Student: How does a small helical binder cover a site where oily side chains sit among charged groups and exposed backbone? The target is the ribonuclease P protein component from Betaproteobacteria, and the binder has 75 residues.

Target: MINSKNFSNSYAKEKRIIKKKDFSAILRLRPIHKTSHFYLYIRSNKFGKNRFGIIVSKRFAPRSVTRSTIKRIARELFRHSYFFPYIDCVVRLYKPINIKSDPAITTMLKHLLRSELRELLKINDLINKITVNFNYITKN

Starting binder: DDDDDDEDAAVEEMLAELASNGISPEVVEKFREIAKENAEFFFVLIMRFLQKLAKQGQGEELFFKVYEIYQKYLQ

This is the structural model for those sequences.
């Protein structure tokens, strides 16, 4: 069939966070990582699959093409990742990416968004960095 | 004995398992501080840490003990 990538079983298990209650719960946590324009929130979950949510307000991205581009890139990057244990993950745009008078999207903005979101969503690398010093301590 | 205590109990049970199985007090205290700030991230972090050790042939029993505590908490 057309256009089908050979996705692993882990991709097929991904689900979007839908309920307002679930968003509210994760947003009360301290973000575990940030970049110039985005926060990353993570919690464990009991749903047997990874779930992804993204918050991109009109205040910080007034043009709808800008917002949909951010969402598409973030979902693409999250979908290609494997996580143990299963997580809920939320990406939040926390400051302006452009203004109303800007073009909704440019090649430079797409590149910036992809680069920034790729860095934000290196969750496994972040976890490994946090625990690398733990390995030194347990050596004894 | 309320719902907030279930999370705290799981965290302390996991930390006690670390301390009893050769993990240094310094690492145990770092995990405790992380759990105080964000218990949900702590659960992800401790399971990843122990999985990494188990894959290196270290602490396989500890991984399964802590994973059992984690799964009980999730129920």
């Amino acid at each position: 069939m057309i256009n089908s990538k050979n996705f692993s079983n882990s991709y097929a298990k991904e689900k979007r966070i839908i309920k307002k209650k679930d968003f509210s719960a994760i947003l009360r946590l301290r973000p575990i990582h940030k970049t110039s324009h985005f926060y990353l929130y993570i919690r464990s979950n009991k749903f047997g699959k990874n779930r992804f949510g993204i918050i991109v307000s009109k205040r910080f991205a007034p043009r709808s093409v800008t917002r949909s581009t951010i969402k598409r890139i973030a979902r693409e990057l999250f979908r290609h990742s494997y996580f143990f244990p299963y997580i809920d993950c939320v990406v939040r745009l926390y400051k302006p990416i452009n203004i109303k008078s800007d073009p909704a999207i440019t090649t430079m903005l797409k590149h910036l968004l992809r680069s920034e979101l790729r860095e934000l969503l290196k969750i496994n690398d972040l976890i490994n960095k946090i625990t690398v010093n733990f390995n030194y301590i347990t050596k004894n | 004995d309320d719902d907030d205590d279930d999370e705290d109990a799981a965290v302390e049970e996991m930390l006690a398992e670390l301390a009893s199985n050769g993990i240094s007090p310094e690492v145990v205290e770092k995990f405790r501080e992380i759990a105080k700030e964000n218990a949900e991230f702590f659960f992800v972090l401790i399971m990843r840490f122990l999985q990494k050790l188990a894959k290196q042939g270290q602490g396989e029993e500890l991984f399964f003990k802590v994973y059992e505590i984690y799964q009980k908490y999730l129920q």

Tutor: It has to bury the oily parts without stranding polar groups. Every structure and every change in binding here is computed, with no measurement to confirm it. Each candidate edits the template, meaning the best binder so far.

Student: Binder N38, in a loop, hydrogen-bonds to the backbone of target R30, and L45, in helix 3, rests on target I127 and I130. N38->W + L45->I: good idea or bad idea?

Tutor: Bad idea; predicted binding drops, so the template stays. No reliable pose emerges. Losing the backbone bond may matter, but the two edits can't be separated.

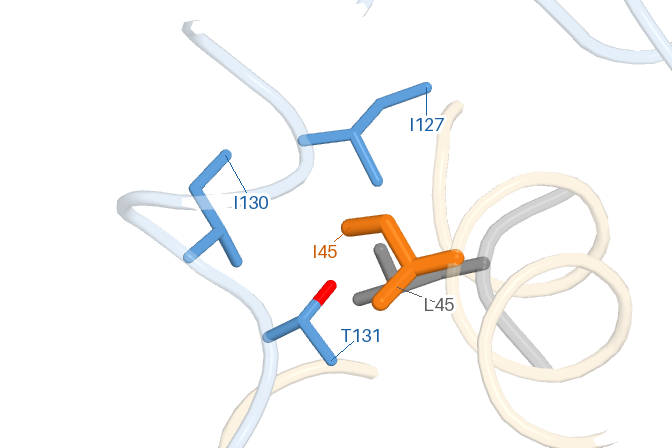
L45->I near target I127, I130 and T131, with the old side chain gray, the new one orange and target residues blue. Dashes in these pictures mark polar contacts in a single prediction; the text follows the consensus of the predictions, so the two can differ.

Student: Binder E37, in helix 2, only grazes target R30. Would E37->D hurt?

Tutor: No, likely no real effect, and the template stands. Aspartate forms a salt bridge with target R30, but competition from water may leave that pairing worth little.

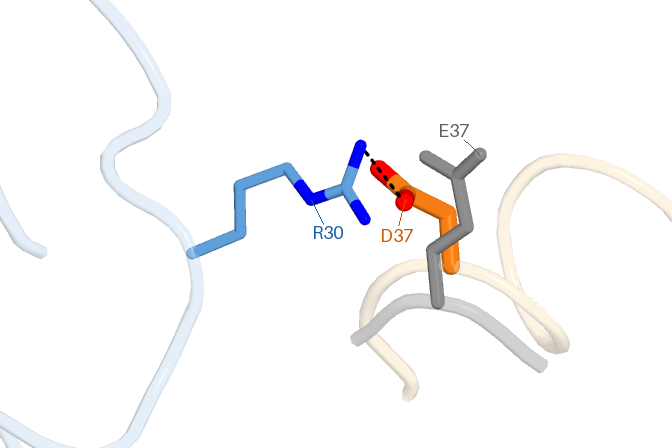
E37->D beside target R30.

Student: Binder F49 in helix 3 lies against target F134, and Y70 in helix 4 against target S44 and P85. Is F49->Y + Y70->H a gain or a loss?

Tutor: A large predicted gain, making this the template. Y49 keeps target F134, adds T131 and hydrogen-bonds to the N135 backbone. H70 keeps target P85 and hydrogen-bonds to S44, which loses a bond to binder E40. Both new rings combine packing with a polar contact, so either could be responsible.

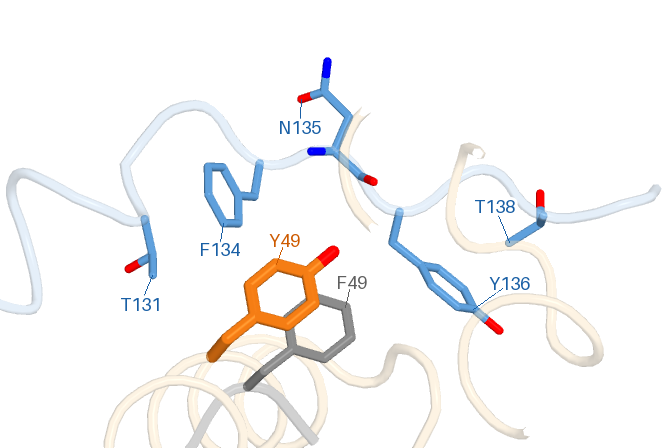
F49->Y among target T131, F134, N135 and Y136.

Student: Binder E40 in helix 3 leans on target L29 and R43, and Y49 has those new contacts. E40->A + Y49->G: good idea or bad?

Tutor: Bad; modelled binding falls sharply, and neither is kept. A40 touches target I42, R43 and S44, but G49 hardly reaches T131 or F134. The binder shifts, its V27 and K30 leave target F134, and its N38 loses the backbone bond. Glycine removes the ring and may loosen the helix, though alanine could contribute.

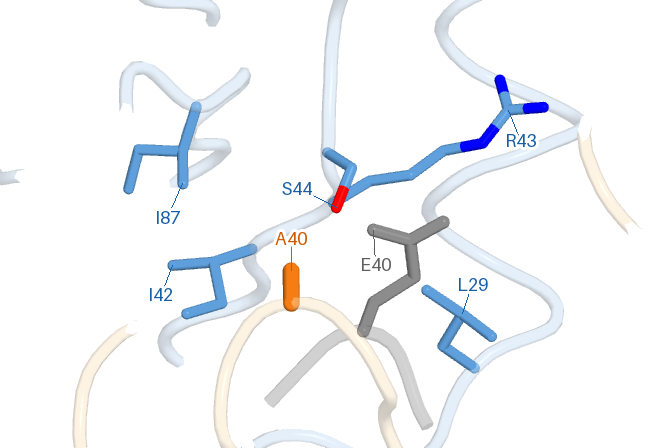
E40->A near target L29, I42, R43 and S44.

Student: Binder L45 touches target I127 and I130, while loop residue G59 has no steady partner. Would L45->V + G59->A hurt?

Tutor: No, it should help, actually, and it becomes the template. V45 keeps target I127, A59 reaches Y136, and binder F41 and V44 pick up target I127 and I87 respectively, though a salt bridge from binder E37 to target R30 goes. Perhaps the smaller valine lets its neighbours settle closer.

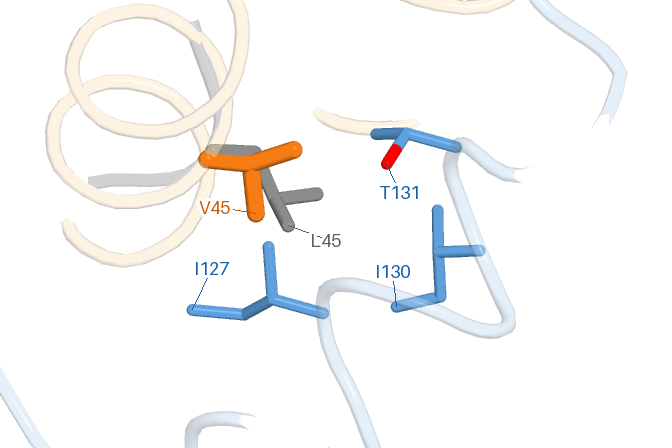
L45->V facing target I127, I130 and T131.

Student: With binder V45 on target I127, is the reversal V45->L a gain or a loss?

Tutor: A predicted loss, so valine stays. Leucine touches more of the target, reaching I127, I130 and T131, so contacts alone don't explain it. This does isolate valine as useful, possibly because it fits the space better.

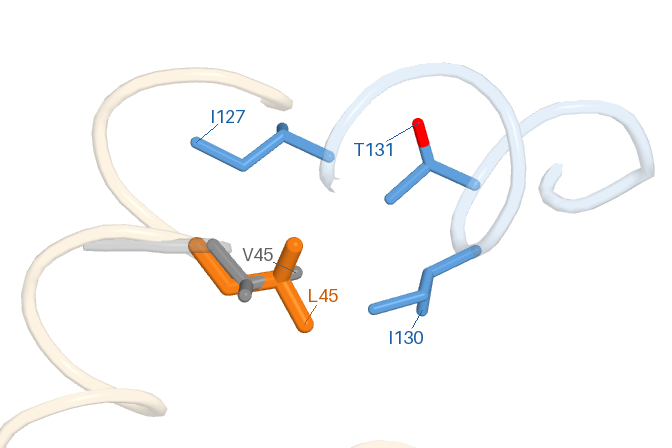
V45->L facing target I127, I130 and T131.

Student: Binder loop residue S24 brushes target N135. Y49 sits on target T131 and F134, now bonding to the F134 backbone. Is S24->L + Y49->D a good idea?

Tutor: No; predicted binding plunges, and both are dropped. There is no trustworthy pose to inspect. Putting a charge where a ring meets target F134 is plausibly costly, but the leucine's share is unknown.

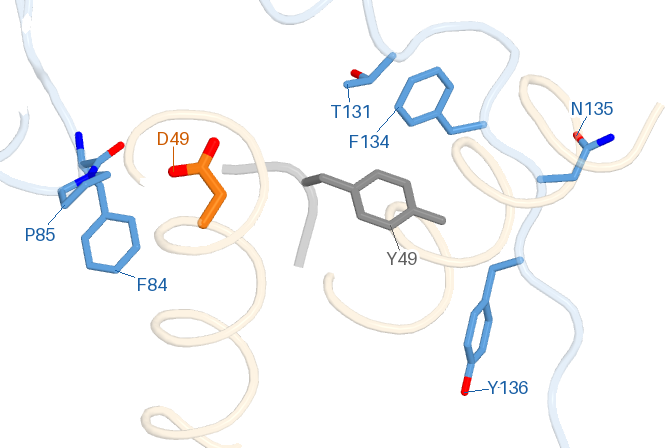
Y49->D laid onto the earlier design's pose, near target T131, F134 and N135.

Student: In helix 3, binder R48 contacts target F84 and I127 and hydrogen-bonds to N124, while Q51 touches target F84. Would R48->I + Q51->Y hurt?

Tutor: Yes, it's predicted to hurt, so the template holds. I48 retains only target I127, Y51 touches F7 and F84, and binder H70 loses target P85. The missing hydrogen bond may count, though neither edit is tested alone.

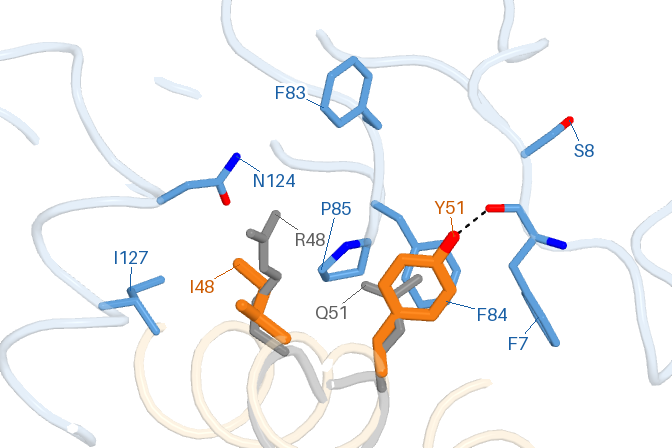
R48->I + Q51->Y among target F7, F84, N124 and I127.

Student: Binder A59 rests on target Y136. A59->F: gain or loss?

Tutor: A computed loss, and alanine stays. Phenylalanine finds no lasting target contact, which suggests this loop places a methyl group against target Y136 more easily than a ring.

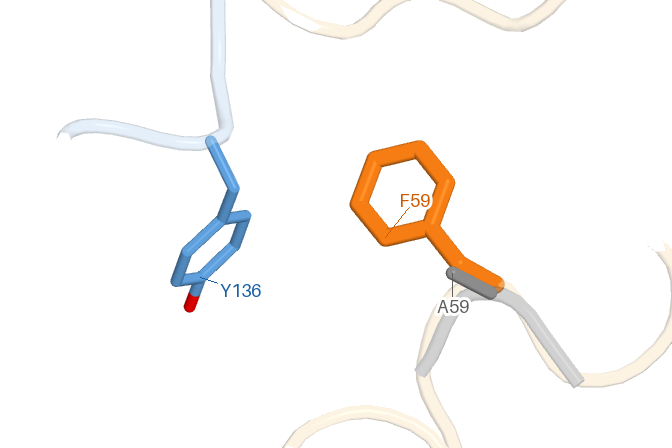
A59->F beside target Y136.

Student: Binder V44 in helix 3 nestles among target I42, S44, P85 and I87, and Y67 in helix 4 meets target F84. V44->N + Y67->L: good idea or bad?

Tutor: Bad; expected binding drops steeply, and neither carries forward. The pose is uncertain. An amide probably suits that largely oily patch poorly, and losing the ring against target F84 may add to the cost.

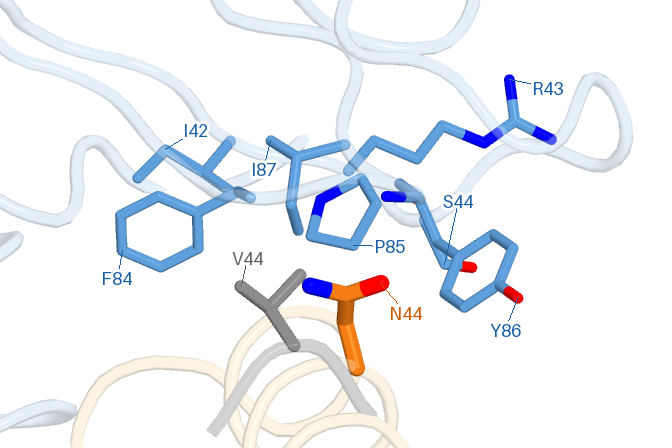
V44->N among target I42, S44, P85 and I87.

Student: Binder E40 still lies along target L29 and R43. Would E40->D hurt?

Tutor: Yes, it's predicted to hurt badly, so glutamate remains. Aspartate has the same charge and touches the same residues, leaving the drop unexplained by contacts. Its shorter reach or weaker preference for helices could matter.

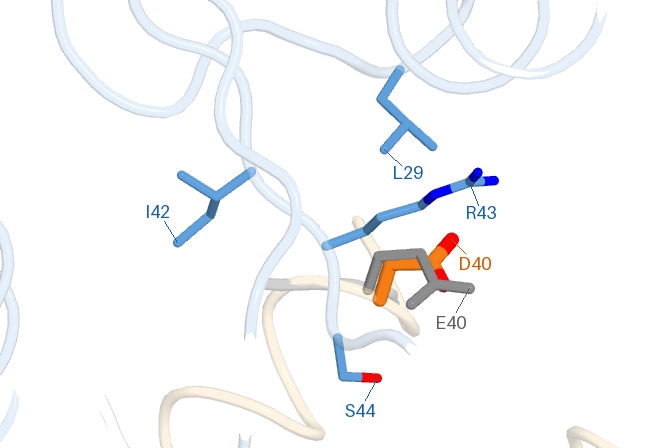
E40->D near target L29, I42, R43 and S44.

Student: Binder V27 in helix 2 touches target F134, and R48 still meets target F84, N124 and I127. Is V27->N + R48->E a gain or a loss?

Tutor: A large predicted loss, leaving the template unchanged. N27 still touches target F134. E48 contacts target F83 and I127 and bonds to the F84 backbone instead of N124. Burying a carboxylate could be expensive, as could setting an amide against target F134.

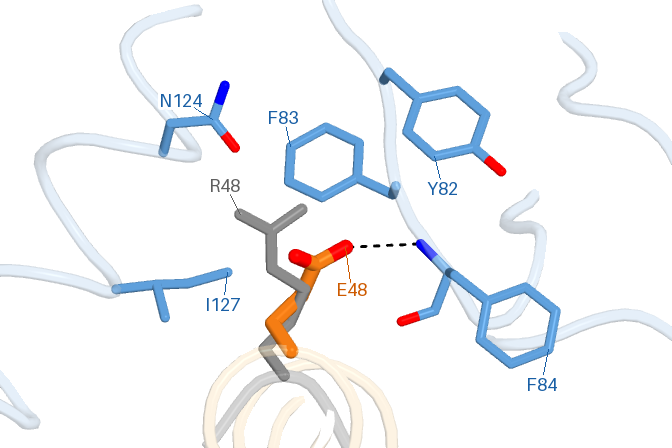
R48->E among target F83, F84, N124 and I127.

Student: Binder N38 holds the backbone of target R30. N38->D: good idea or bad?

Tutor: Bad; computed binding falls a long way, and the edit is discarded. No dependable pose results. Aspartate is similar in size but lacks the amide's hydrogen-bond donor, which may be what that backbone needs.

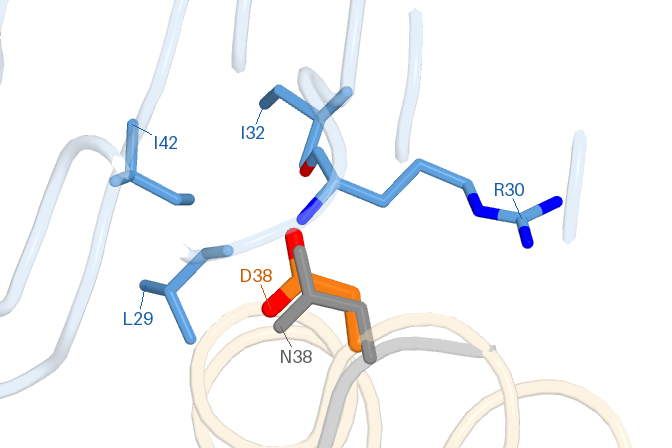
N38->D laid onto the earlier design's pose, near target L29, R30 and I32.

Student: Binder E37 just skims target R30. Would E37->H hurt?

Tutor: No, binding likely holds steady, and the template keeps glutamate. Histidine lies against target R30 and hydrogen-bonds to it. As with aspartate, an extra contact here seems to buy little.

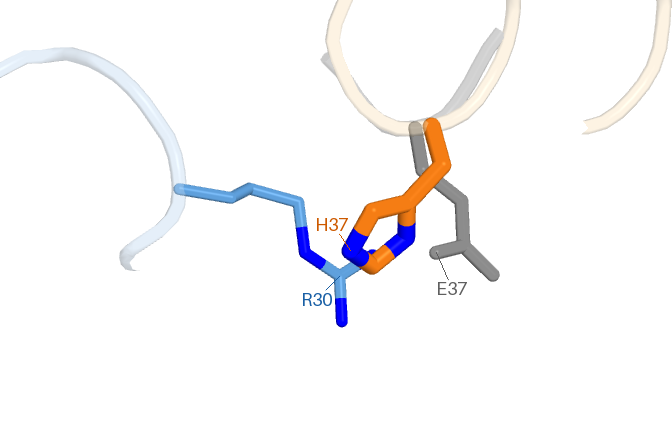
E37->H beside target R30.

Student: Binder V44 sits among target I42, S44, P85 and I87. Would V44->Y be a gain or a loss?

Tutor: A loss in the predictions, so valine stays. Tyrosine gives up target S44, adds F83, F84, I123 and I127, and bonds to the F84 backbone. Meanwhile binder F41 loses target I42 and I127, and binder M47 loses target F84. The big ring seems to gain contacts at its neighbours' expense.

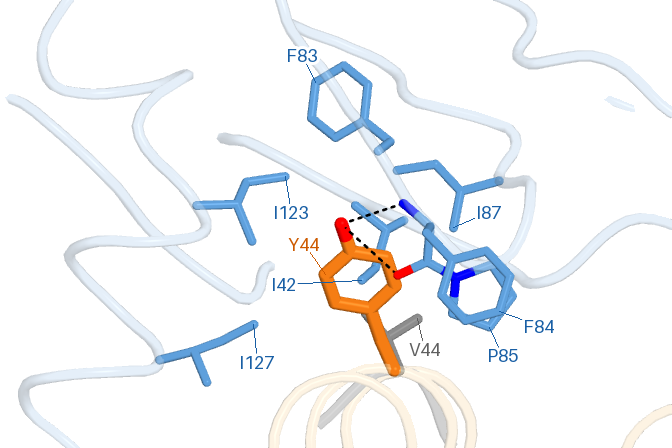
V44->Y among target I42, F84, P85, I87 and I127.

Student: Back to binder N38 and its bond to the target R30 backbone. Is N38->F a good idea?

Tutor: No; predicted binding is far weaker, and asparagine stays. The binder can't be placed with confidence. Phenylalanine's side chain cannot hydrogen-bond, and together with the aspartate and tryptophan candidates, this suggests a need for a small neutral amide.

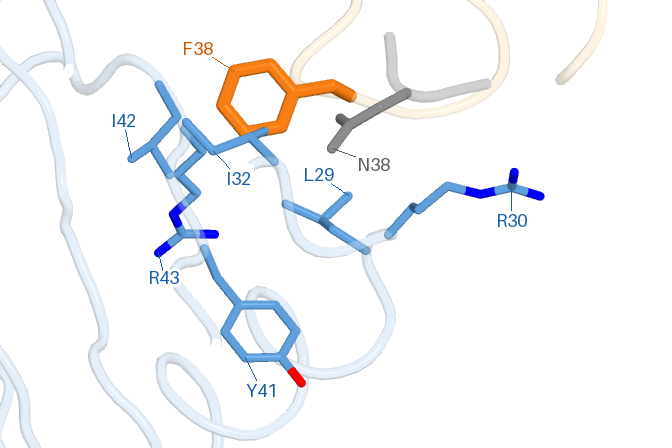
N38->F laid onto the earlier design's pose, near target R30, I32 and I42.

Student: Binder R48 lies across target F84 and I127 and bonds to N124. Would R48->N hurt?

Tutor: No, it should help, and it becomes the template. N48 keeps target I127 and hydrogen-bonds to the F84 backbone. A compact amide may suit this oily spot by bonding without burying a charge. Glutamate reaches that backbone but is charged, and isoleucine's side chain can't bond, although both come with a second edit.

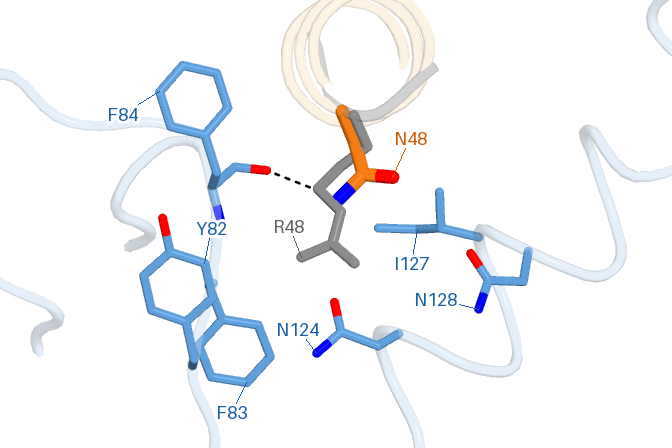
R48->N among target F83, F84, N124 and I127.

Student: Which design is best overall?

Tutor: That one, carrying L45->V + R48->N + F49->Y + G59->A + Y70->H. It is predicted to bind far better than the start, with a confidently modelled interface.

Final binder: DDDDDDEDAAVEEMLAELASNGISPEVVEKFREIAKENAEFFFVVIMNYLQKLAKQGQAEELFFKVYEIHQKYLQ

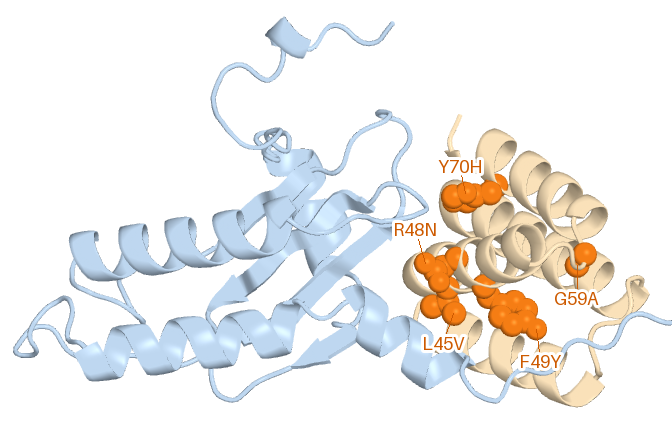
The final complex, with the target pale blue, the binder pale orange and side chains that differ from the start as orange spheres.

Student: So what does this target want from a binder?

Tutor: The predictions favor a closely fitted oily face on helix 3. Binder F41 covers target I32, I42, I127 and I130, and valines at binder positions 44 and 45 do better than the larger residues tried. Binder M47, Q51, F63 and Y67 surround target F84. Binder V27, K30, F31 and Y49 gather around target F134, and the small A59 meets target Y136. Y49 and H70 are favored as a pair, with H70 bonding to target S44.

For the exposed backbone at target R30 and F84, they favor neutral amides, binder N38 and N48. Binder position 40 prefers glutamate to aspartate, while 37 tolerates both replacements tried. They disfavor rings or an acid at binder position 38, bulk at 44 or 59 and, judging from paired edits, an amide at 44 or losing the ring at 49. Extra contacts alone are a poor guide to predicted binding here.